The target is an HTH gntR-type domain-containing protein from Pseudomonadota, and the binder is a 64-residue miniprotein.

Target sequence: MNMVTETATKESSATRGAYLKLREMILTGEIEPGFKLKIEQLRRLLDLGSSPVREALSLLTSDKLVERIDQRGFRAAPVSKANFEEILMLRCTLEDMALRASIANADAAWEERLILKHYHMNKARGGEVVTFEAAHKAFHMALLDQSGLPMLEGYCSQLYDLNIRYRYLAAGGKSYQKRSIETEHQEIMDAALGKDADNACKLLLNHYRRTGEYLSSQMDT
Starting binder sequence: MKYLKQQKNNPEFKKLVKQHEKDLKKLKEETGGDEEAVYVLKYLQKVELQKKFLTPEEIRNDNK

Predicted starting complex, target first:
Amino acid sequence: MNMVTETATKESSATRGAYLKLREMILTGEIEPGFKLKIEQLRRLLDLGSSPVREALSLLTSDKLVERIDQRGFRAAPVSKANFEEILMLRCTLEDMALRASIANADAAWEERLILKHYHMNKARGGEVVTFEAAHKAFHMALLDQSGLPMLEGYCSQLYDLNIRYRYLAAGGKSYQKRSIETEHQEIMDAALGKDADNACKLLLNHYRRTGEYLSSQMDT
Amino acid sequence: MKYLKQQKNNPEFKKLVKQHEKDLKKLKEETGGDEEAVYVLKYLQKVELQKKFLTPEEIRNDNK
């Protein structure tokens, strides 16, 4: 490995690190919606050169978490009720398709992965929010990951991130969490393991709509 | 587990439960009682019993 190859490898790793850190900050609201992202400030924050920071912002633009303001400027994607409702509708439509395909393709390995992700999510409950939400996403994606449709799974993962951002931004919705979310997850998993695709999808979509109706109502200002 | 309990005198059910007990004991020995492995196997064993001996409607009621 020569110096040019080693330098490029370090910059690729730096880009990945910047991407993951900025992504987390945007999803959790530490970087507020619409906030102008200045390269100089991000360089200092991340202790990185401008190239990996720009590359990370370009990747985040592709994820729809960042928008270009002009040819040189970026901002954290703004939020709106209309955008949230579109995301919710797309999630319900695409995950219905993906979950039905997953169940149709079910095998022992998929069932084991699903049960394990459910176990991890429950063990993370009550701990650090970011840790729980990562396990929560892993459970939801495990439901879909046997679909045999990698483009569909990718869209579902992207839309999940766009949706979860709204939940983070509404942090402090403590009354909504008194609903038994754990019971809903278990019911969805049991229906999926029982190959009851209609019921699994009904339960999953109701799960999303209940949360979505609450979050949408919070944006009526 | 109301509907699964109704199977307790079914010879095929009893045979499968006995096999499940053997499989779980073997897994515990092989993994040192690993919590994740035990949880996953026990869950799969429940699902297998439900699929073989219950209707979908009965499964929904047993899981409540």
């Amino acid at each position: 490995m020569n110096m040019v190859t080693e330098t490029a490898t370090k910059e690729s790793s730096a880009t990945r690190g910047a991407y993951l850190k900025l992504r987390e900050m945007i999803l959790t609201g530490e970087i507020e919606p619409g906030f102008k992202l200045k390269i100089e400030q991000l360089r200092r924050l991340l202790d990185l050169g401008s190239s990996p920071v720009r590359e990370a912002l370009s990747l985040l633009t592709s994820d729809k978490l960042v928008e270009r303001i002009d040819q040189r400027g970026f901002r954290a994607a703004p939020v709106s009720k209309a955008n949230f409702e579109e995301i919710l509708m797309l999630r319900c439509t695409l995950e219905d398709m993906a979950l039905r395909a997953s169940i149709a393709n079910a095998d022992a390995a998929w069932e084991e992965r699903l049960i394990l992700k459910h176990y991890h999510m429950n063990k993370a409950r009550g701990g650090e929010v970011v840790t729980f939400e990562a396990a929560h996403k892993a459970f939801h994606m495990a439901l879909l990951d046997q679909s045999g449709l990698p483009m569909l799974e990718g869209y579902c993962s992207q839309l999940y991130d766009l949706n979860i951002r709204y939940r983070y931004l509404a942090a402090g919705g403590k009354s909504y969490q008194k609903r038994s979310i754990e019971t809903e997850h278990q019911e969805i998993m049991d229906a999926a393991l029982g190959k009851d695709a209609d019921n699994a999808c009904k339960l999953l979509l109701n799960h999303y709509r209940r949360t979505g109706e609450y979050l949408s109502s919070q944006m009526d200002t | 587990m109301k509907y699964l309990k109704q199977q307790k005198n079914n010879p095929e059910f009893k045979k499968l439960v006995k096999q499940h007990e053997k499989d779980l004991k073997k897994l515990k020995e092989e993994t040192g009682g690993d919590e994740e492995a035990v949880y996953v196997l026990k869950y799969l064993q429940k699902v297998e019993l439900q699929k073989k001996f219950l209707t979908p409607e009965e499964i929904r009621n047993d899981n409540k």

All structures and binding effects described here are computed predictions; none has been measured.

### Variant 1: E to K at position 35

The first variant makes a single swap in the binder's helix 3, E to K at position 35. It is expected to make no real difference to binding, so the starting design remains the best design so far.

In the starting design, E35 hydrogen-bonds to the target's Y119, packs against it and forms a salt bridge with the target's K123. K35 has the opposite charge, so it cannot pair with K123, and it keeps only a slight touch on Y119. Since losing these contacts carries no predicted cost, they probably contribute little to binding on balance.

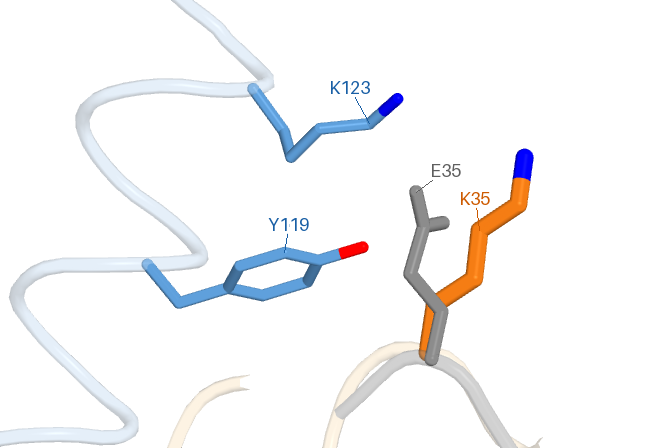
Close-up of the E to K swap at position 35, with the old side chain in gray, the new one in orange and the target's Y119 and K123 in blue. The close-ups each come from a single predicted structure, whose polar contacts are dashed; a bond that most other predictions lack is treated as absent in the text.

### Variant 2: R to K at position 60

This variant returns to the starting design and moves to helix 4, swapping R to K at position 60. Predicted affinity is essentially unchanged, and the swap is not carried forward.

R60 forms a salt bridge with the target's D196. K60 is not seen making that bridge and only grazes the target's N199. Both side chains are positively charged, however, and a positive charge in the neighborhood of D196 may be enough to keep the prediction level.

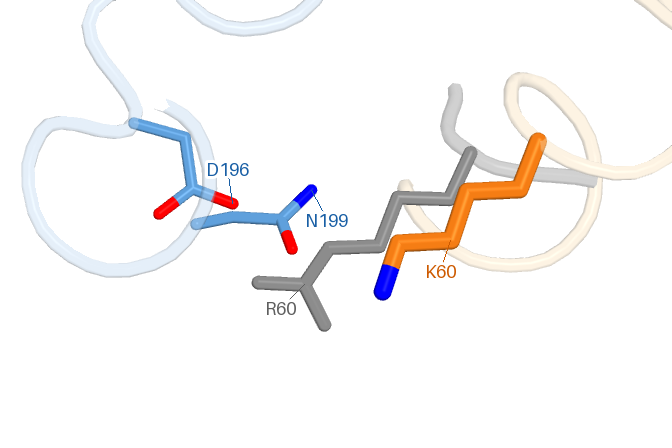
Close-up of the R to K swap at position 60, with the target's D196 and N199.

### Variant 3: L to K at position 44

Back in helix 3 of the starting design, the swap is L to K at position 44, which puts a charged side chain in place of a greasy one. The prediction again comes out about even, and the best design so far stays as it was.

L44 packs on the target's I115, a contact between two nonpolar side chains. K44 turns to the target's E112 instead, packing on it and forming a salt bridge. Nearby, the binder's Y43 also gains packing on the target's D190. The likely reading is a fair trade, with a nonpolar contact given up for a charged one.

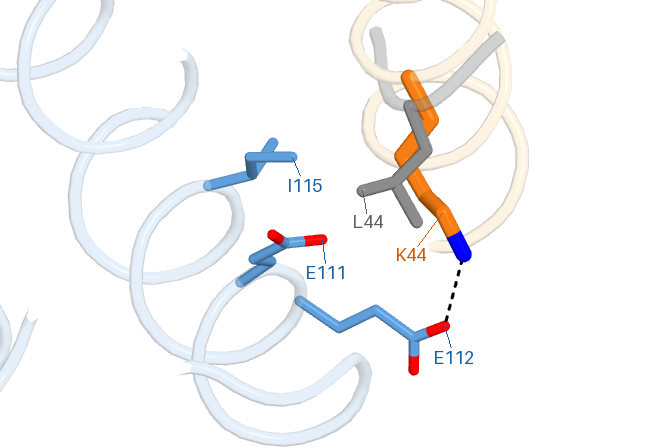
Close-up of the L to K swap at position 44, with the target's E111, E112 and I115.

### Variant 4: N to S at position 63

Near the end of the binder, in helix 4, this variant swaps N to S at position 63. Predicted affinity increases, so S63 is carried forward and the new sequence becomes the best design so far.

N63 packs on the target's D190 without a hydrogen bond to it in the model. S63 is smaller but still polar, and it does form a hydrogen bond to D190. That new polar contact with a charged residue is the probable source of the gain.

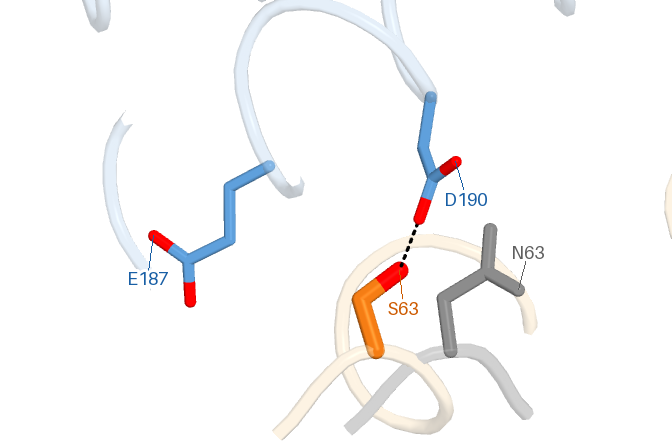
Close-up of the N to S swap at position 63, with the target's E187 and D190.

### Variant 5: E to Y at position 36

With S63 in place, the next swap is E to Y at position 36 in helix 3. It is expected to hurt badly, and E36 is kept.

E36 is a busy residue. It packs on the target's L116, Y119 and H120, and it also hydrogen-bonds to H120. With Y36, the model no longer settles on a trustworthy placement of the binder, so there are no new contacts to interpret. Tyrosine is bulkier than glutamate and has no negative charge, and either difference could make it a poor fit here.

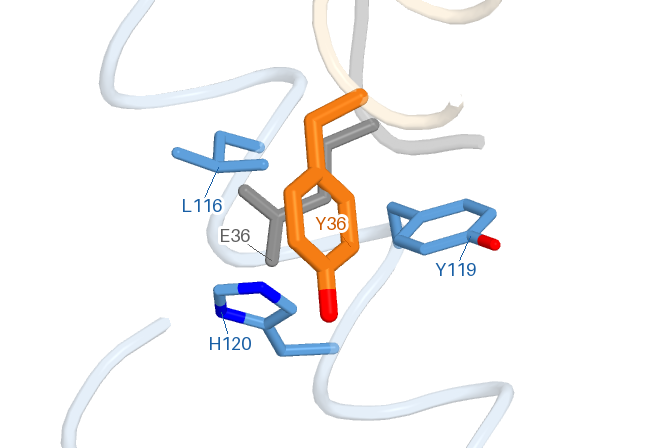
Close-up of the E to Y swap at position 36, with the target's L116, Y119 and H120.

### Variant 6: Y to R at position 39

One helical turn further along helix 3, this variant swaps Y to R at position 39. Predicted affinity decreases sharply, and the best design so far is unchanged.

Y39 packs on the target's I115 and Y119 and hydrogen-bonds to the target's H118, so it combines nonpolar and polar contacts. Once arginine takes its place, the model cannot position the binder with any confidence. Arginine is long and charged and has no aromatic ring, which probably suits the nonpolar I115 poorly.

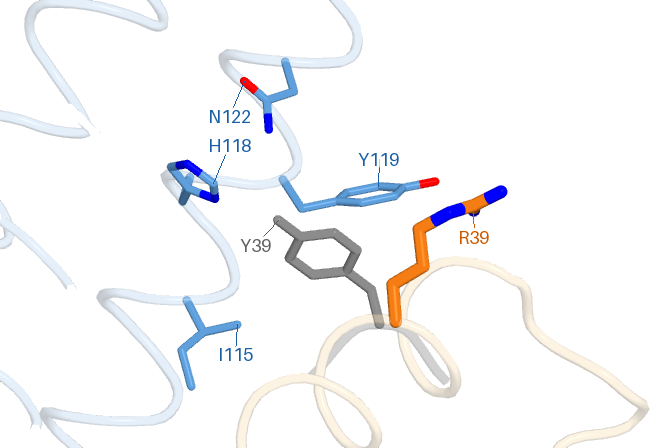
Close-up of the Y to R swap at position 39, with the variant laid onto the earlier design's pose and the target's I115, H118, Y119 and N122 drawn.

### Variant 7: Y to L at position 39

The same position is tried again, this time with Y to L, which keeps a nonpolar side chain but drops the ring and the hydroxyl. This too is expected to hurt severely, and Y39 stays.

The contacts at stake are the same: packing on the target's I115 and Y119, and the hydrogen bond to H118. With L39 the model again finds no dependable way to dock the binder. Leucine could still offer a greasy surface to I115, but it cannot hydrogen-bond to H118 through its side chain, so greasiness alone seems not to be enough.

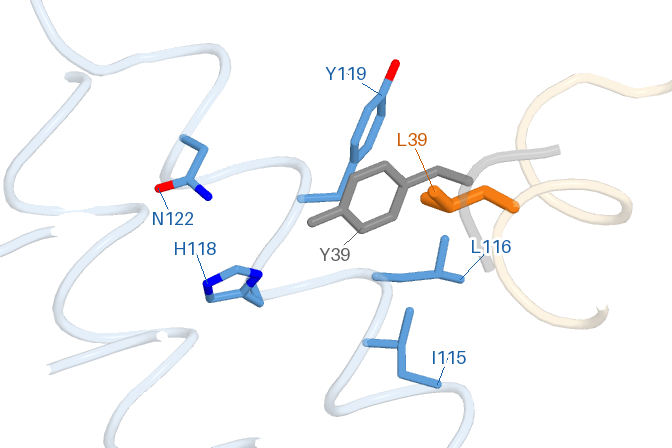
Close-up of the Y to L swap at position 39, with the target's I115, L116, H118, Y119 and N122.

### Variant 8: E to F at position 35

Position 35 returns with a different replacement, E to F. Predicted affinity falls steeply, and the swap is dropped.

In the best design so far, E35 hydrogen-bonds to the target's Y119 and forms a salt bridge with K123. F35 can do neither with its side chain, and the model gives no reliable pose. Lost contacts are unlikely to be the whole story, because K35 gave up the same two in the starting design at no predicted cost. The large nonpolar ring itself may be what this spot tolerates poorly.

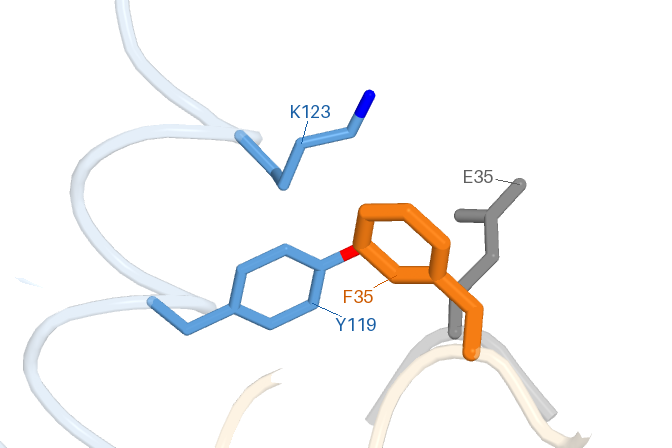
Close-up of the E to F swap at position 35, with the target's Y119 and K123.

### Variant 9: K to P at position 46

This variant swaps K to P at position 46, in the middle of helix 3. It is expected to be strongly harmful, and K46 is retained.

K46 makes only slight contact with the target's Q186 and D190, so the contacts do not account for so large a drop. Proline's effect on the binder's own shape is the likelier cause. It lacks the backbone N–H that helices use for hydrogen bonding, and helix 3 carries most of the interface. The model accordingly loses its confident placement of the binder.

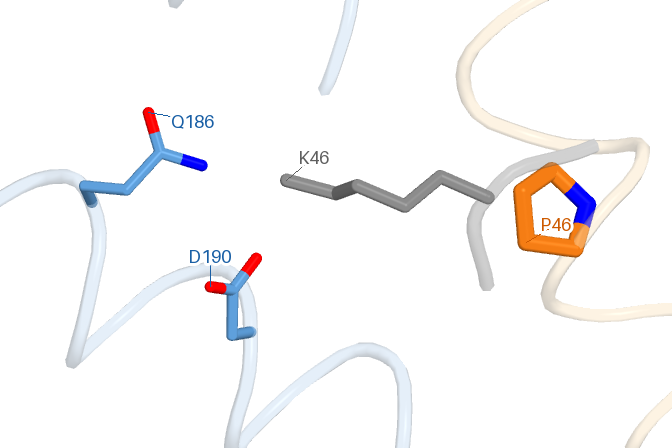
Close-up of the K to P swap at position 46, with the target's Q186 and D190.

### Variant 10: K to M at position 46

Here the swap at position 46 is K to M, a residue that fits comfortably in a helix. Predicted affinity still decreases, though less drastically than with proline, and the best design so far does not change.

K46's light touches on the target's Q186 and D190 disappear, and M46 makes no lasting contact with the target. Methionine is of similar length but uncharged, so the loss may reflect the missing positive charge near the negative D190.

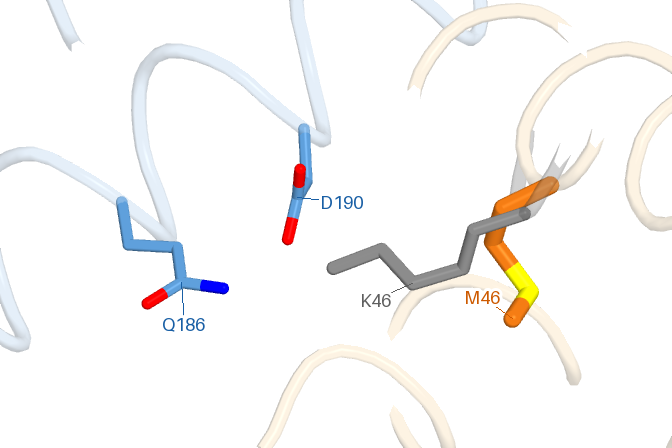
Close-up of the K to M swap at position 46, with the target's Q186 and D190.

### Variant 11: E to D at position 36

Position 36 now takes a conservative swap, E to D, which keeps the negative charge on a shorter side chain. The change is expected to hurt, and E36 remains.

D36 still packs on the target's L116 and hydrogen-bonds to H120, but its packing on Y119 and H120 is gone. There are changes nearby as well: E35 gains packing on Y119, while Y39 loses its hydrogen bond to H118 and V47 its packing on L193. The shorter side chain probably reaches too little of the target's surface.

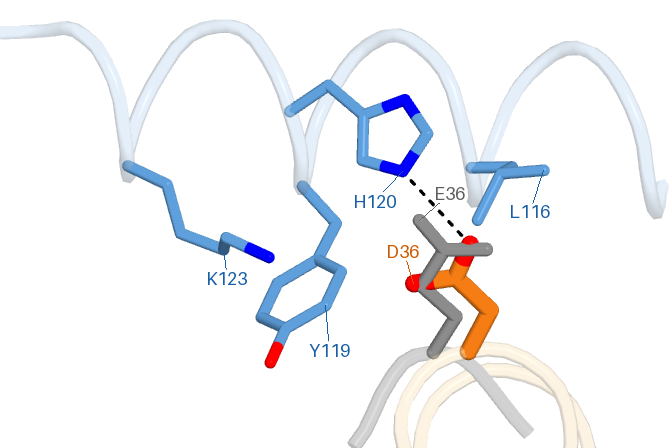
Close-up of the E to D swap at position 36, with the target's L116, Y119, H120 and K123.

### Variant 12: E to Y at position 35

This variant swaps E to Y at position 35, adding an aromatic ring that carries a hydroxyl. Predicted affinity drops heavily, and the swap goes no further.

The hydrogen bond to the target's Y119 and the salt bridge with K123 are both lost, leaving Y35 with a faint touch on Y119. As with phenylalanine, the lost contacts alone do not explain the size of the fall. A bulky aromatic side chain appears unwelcome here, with or without a hydroxyl.

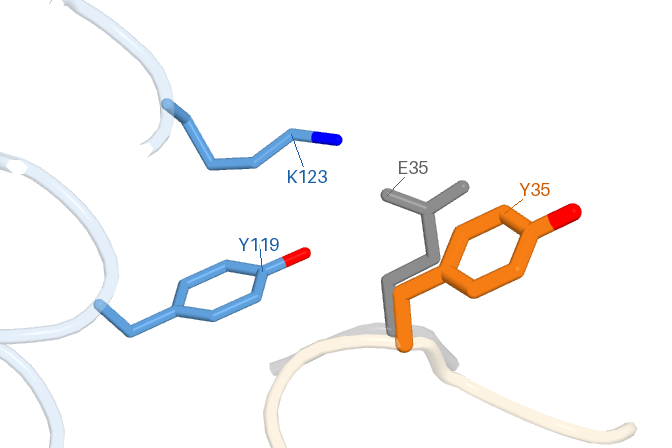
Close-up of the E to Y swap at position 35, with the target's Y119 and K123.

### Variant 13: K to V at position 51

Toward the end of helix 3, the swap is K to V at position 51. It is expected to hurt, so K51 is kept.

K51's side chain hydrogen-bonds to the backbone of the target's L193, although it sits near the like-charged K195. V51 is short and nonpolar and makes no steady contact with the target. Removing the like charge does not make up for the change, which suggests that the hydrogen bond is worth more than the repulsion costs.

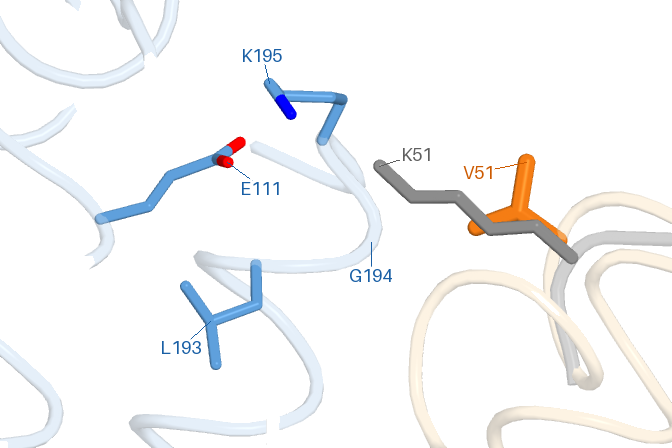
Close-up of the K to V swap at position 51, with the target's E111, L193, G194 and K195.

### Variant 14: K to Q at position 51

A polar but uncharged replacement follows at the same position, K to Q. Predicted affinity decreases here too, and the best design so far stands.

Q51 could in principle hydrogen-bond, yet in the model it loses the bond to the L193 backbone and only brushes the target's G194. Elsewhere, E36 no longer packs on the target's H120. Glutamine is shorter than lysine, and polarity without that length may not be enough.

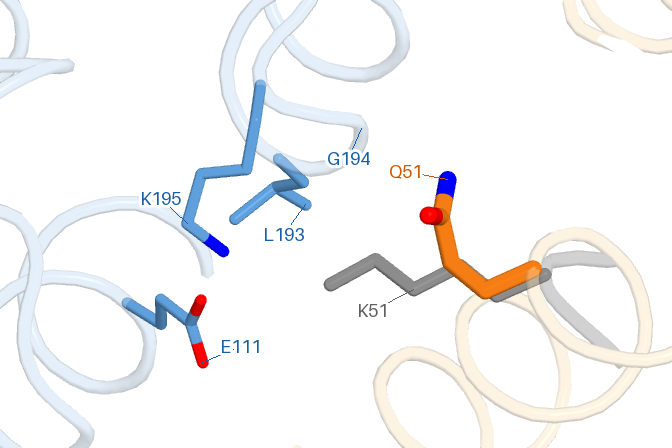
Close-up of the K to Q swap at position 51, with the target's E111, L193, G194 and K195.

### Variant 15: R to L at position 60

In helix 4, position 60 is revisited with R to L. This swap is expected to weaken binding, and R60 stays in place.

R60 forms a salt bridge with the target's D196 and packs on N199. L60 cannot form the bridge and barely meets N199. Lysine at this position held the prediction level in the starting design, whereas uncharged leucine does not, so a positive charge near D196 seems to be the useful feature.

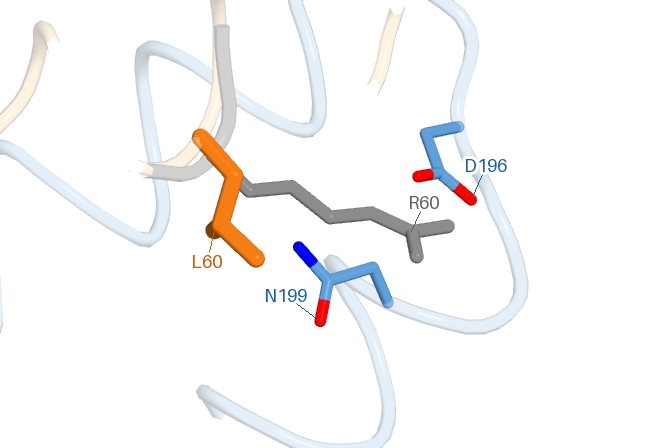
Close-up of the R to L swap at position 60, with the target's D196 and N199.

### Variant 16: E to Q at position 36

This variant swaps E to Q at position 36, leaving the size almost the same while removing the charge. Predicted affinity decreases, and E36 is retained.

Q36 keeps much of the original contact: it packs on the target's L116 and Y119 and hydrogen-bonds to H120, losing only its packing on H120. The binder's K51 even gains packing on G194. With so much preserved, the missing negative charge is a reasonable suspect.

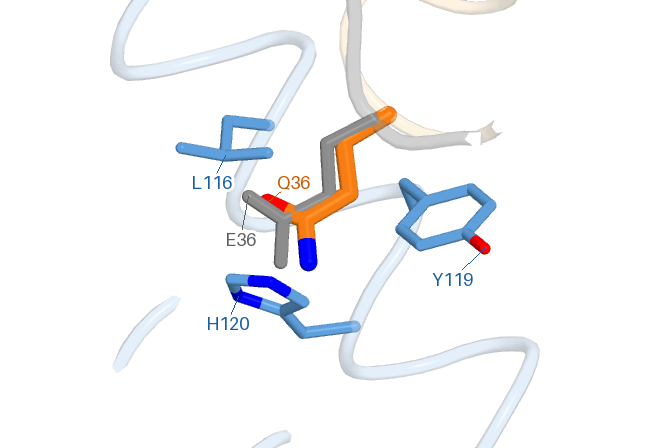
Close-up of the E to Q swap at position 36, with the target's L116, Y119 and H120.

### Variant 17: Q to R at position 50

Late in helix 3, this variant swaps Q to R at position 50. Predicted affinity increases, and R50 joins S63 in the best design so far.

Q50 makes no steady contact with the target, so nothing is given up. R50 is longer and positively charged, and it forms a salt bridge with the target's D190, the same residue that S63 contacts. This new pairing of opposite charges probably accounts for the improvement.

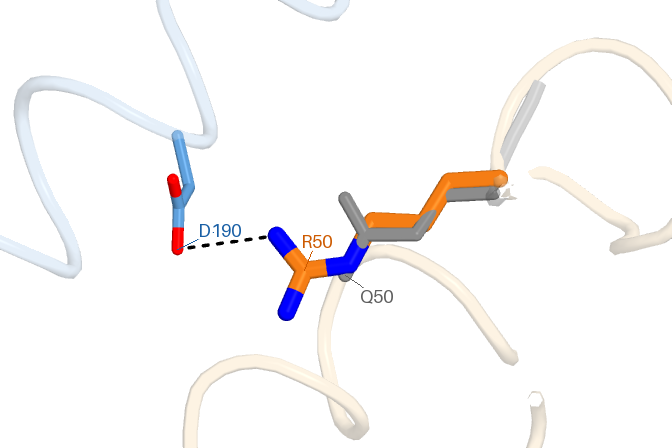
Close-up of the Q to R swap at position 50, with the target's D190.

### Variant 18: Y to S at position 39

Position 39 is tested with Y to S, which keeps a hydroxyl but removes the ring. The swap is expected to hurt severely, and it is rejected.

Y39's packing on the target's I115 and Y119 and its hydrogen bond to H118 are again at stake, and the model again offers no trustworthy pose. Serine is probably too small to replace the ring's contacts.

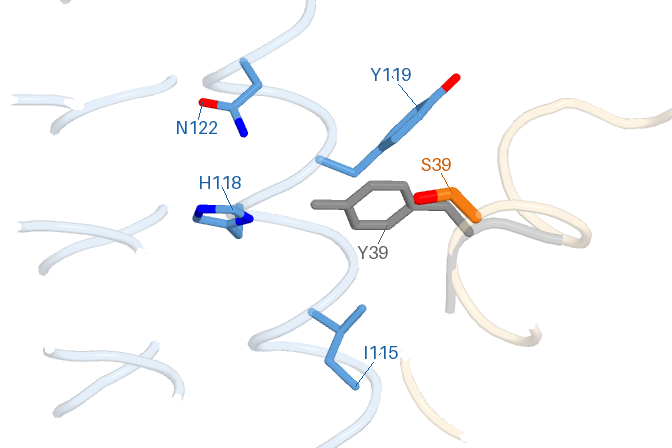
Close-up of the Y to S swap at position 39, with the target's I115, H118, Y119 and N122.

### The overall best design

The best design overall is the starting sequence with two swaps, N to S at position 63 and Q to R at position 50. Its predicted affinity is far better than the starting design's, and its modelled interface is confident.

Final binder sequence: MKYLKQQKNNPEFKKLVKQHEKDLKKLKEETGGDEEAVYVLKYLQKVELRKKFLTPEEIRNDSK

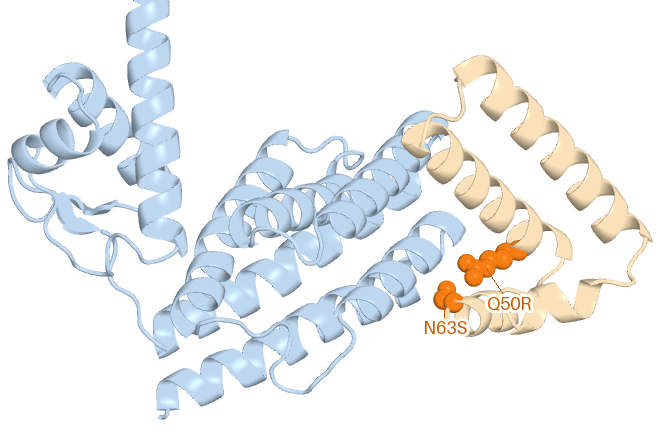
The whole final complex, with the target in pale blue, the binder in pale orange and the side chains that differ from the start as orange spheres.

### What this target wants from a binder

The predictions favor a binder that lays one helix along the target, with a second helix adding contacts at the edge. Position 39 is the most demanding: tyrosine is favored, and arginine, leucine and serine all fail badly. Position 36 favors glutamate, with both its length and its charge, since aspartate, glutamine and tyrosine all lose ground. The nonpolar contacts of V40, Y43 and V47 with the target's I115, L116 and L193 look useful, but no swap tests them directly.

The target's D190 rewards attention. Arginine at position 50 and serine at position 63 both engage it, and each improves the prediction on its own. Lysine is favored at positions 46 and 51, and a positive charge at position 60, near D196.

Some positions are more forgiving. Position 35 accepts glutamate or lysine, and position 44 leucine or lysine, though both lysines were tried only in the starting design. The predictions advise against aromatic side chains at position 35, proline in the middle of helix 3, and uncharged replacements for the lysines and arginine that face the target.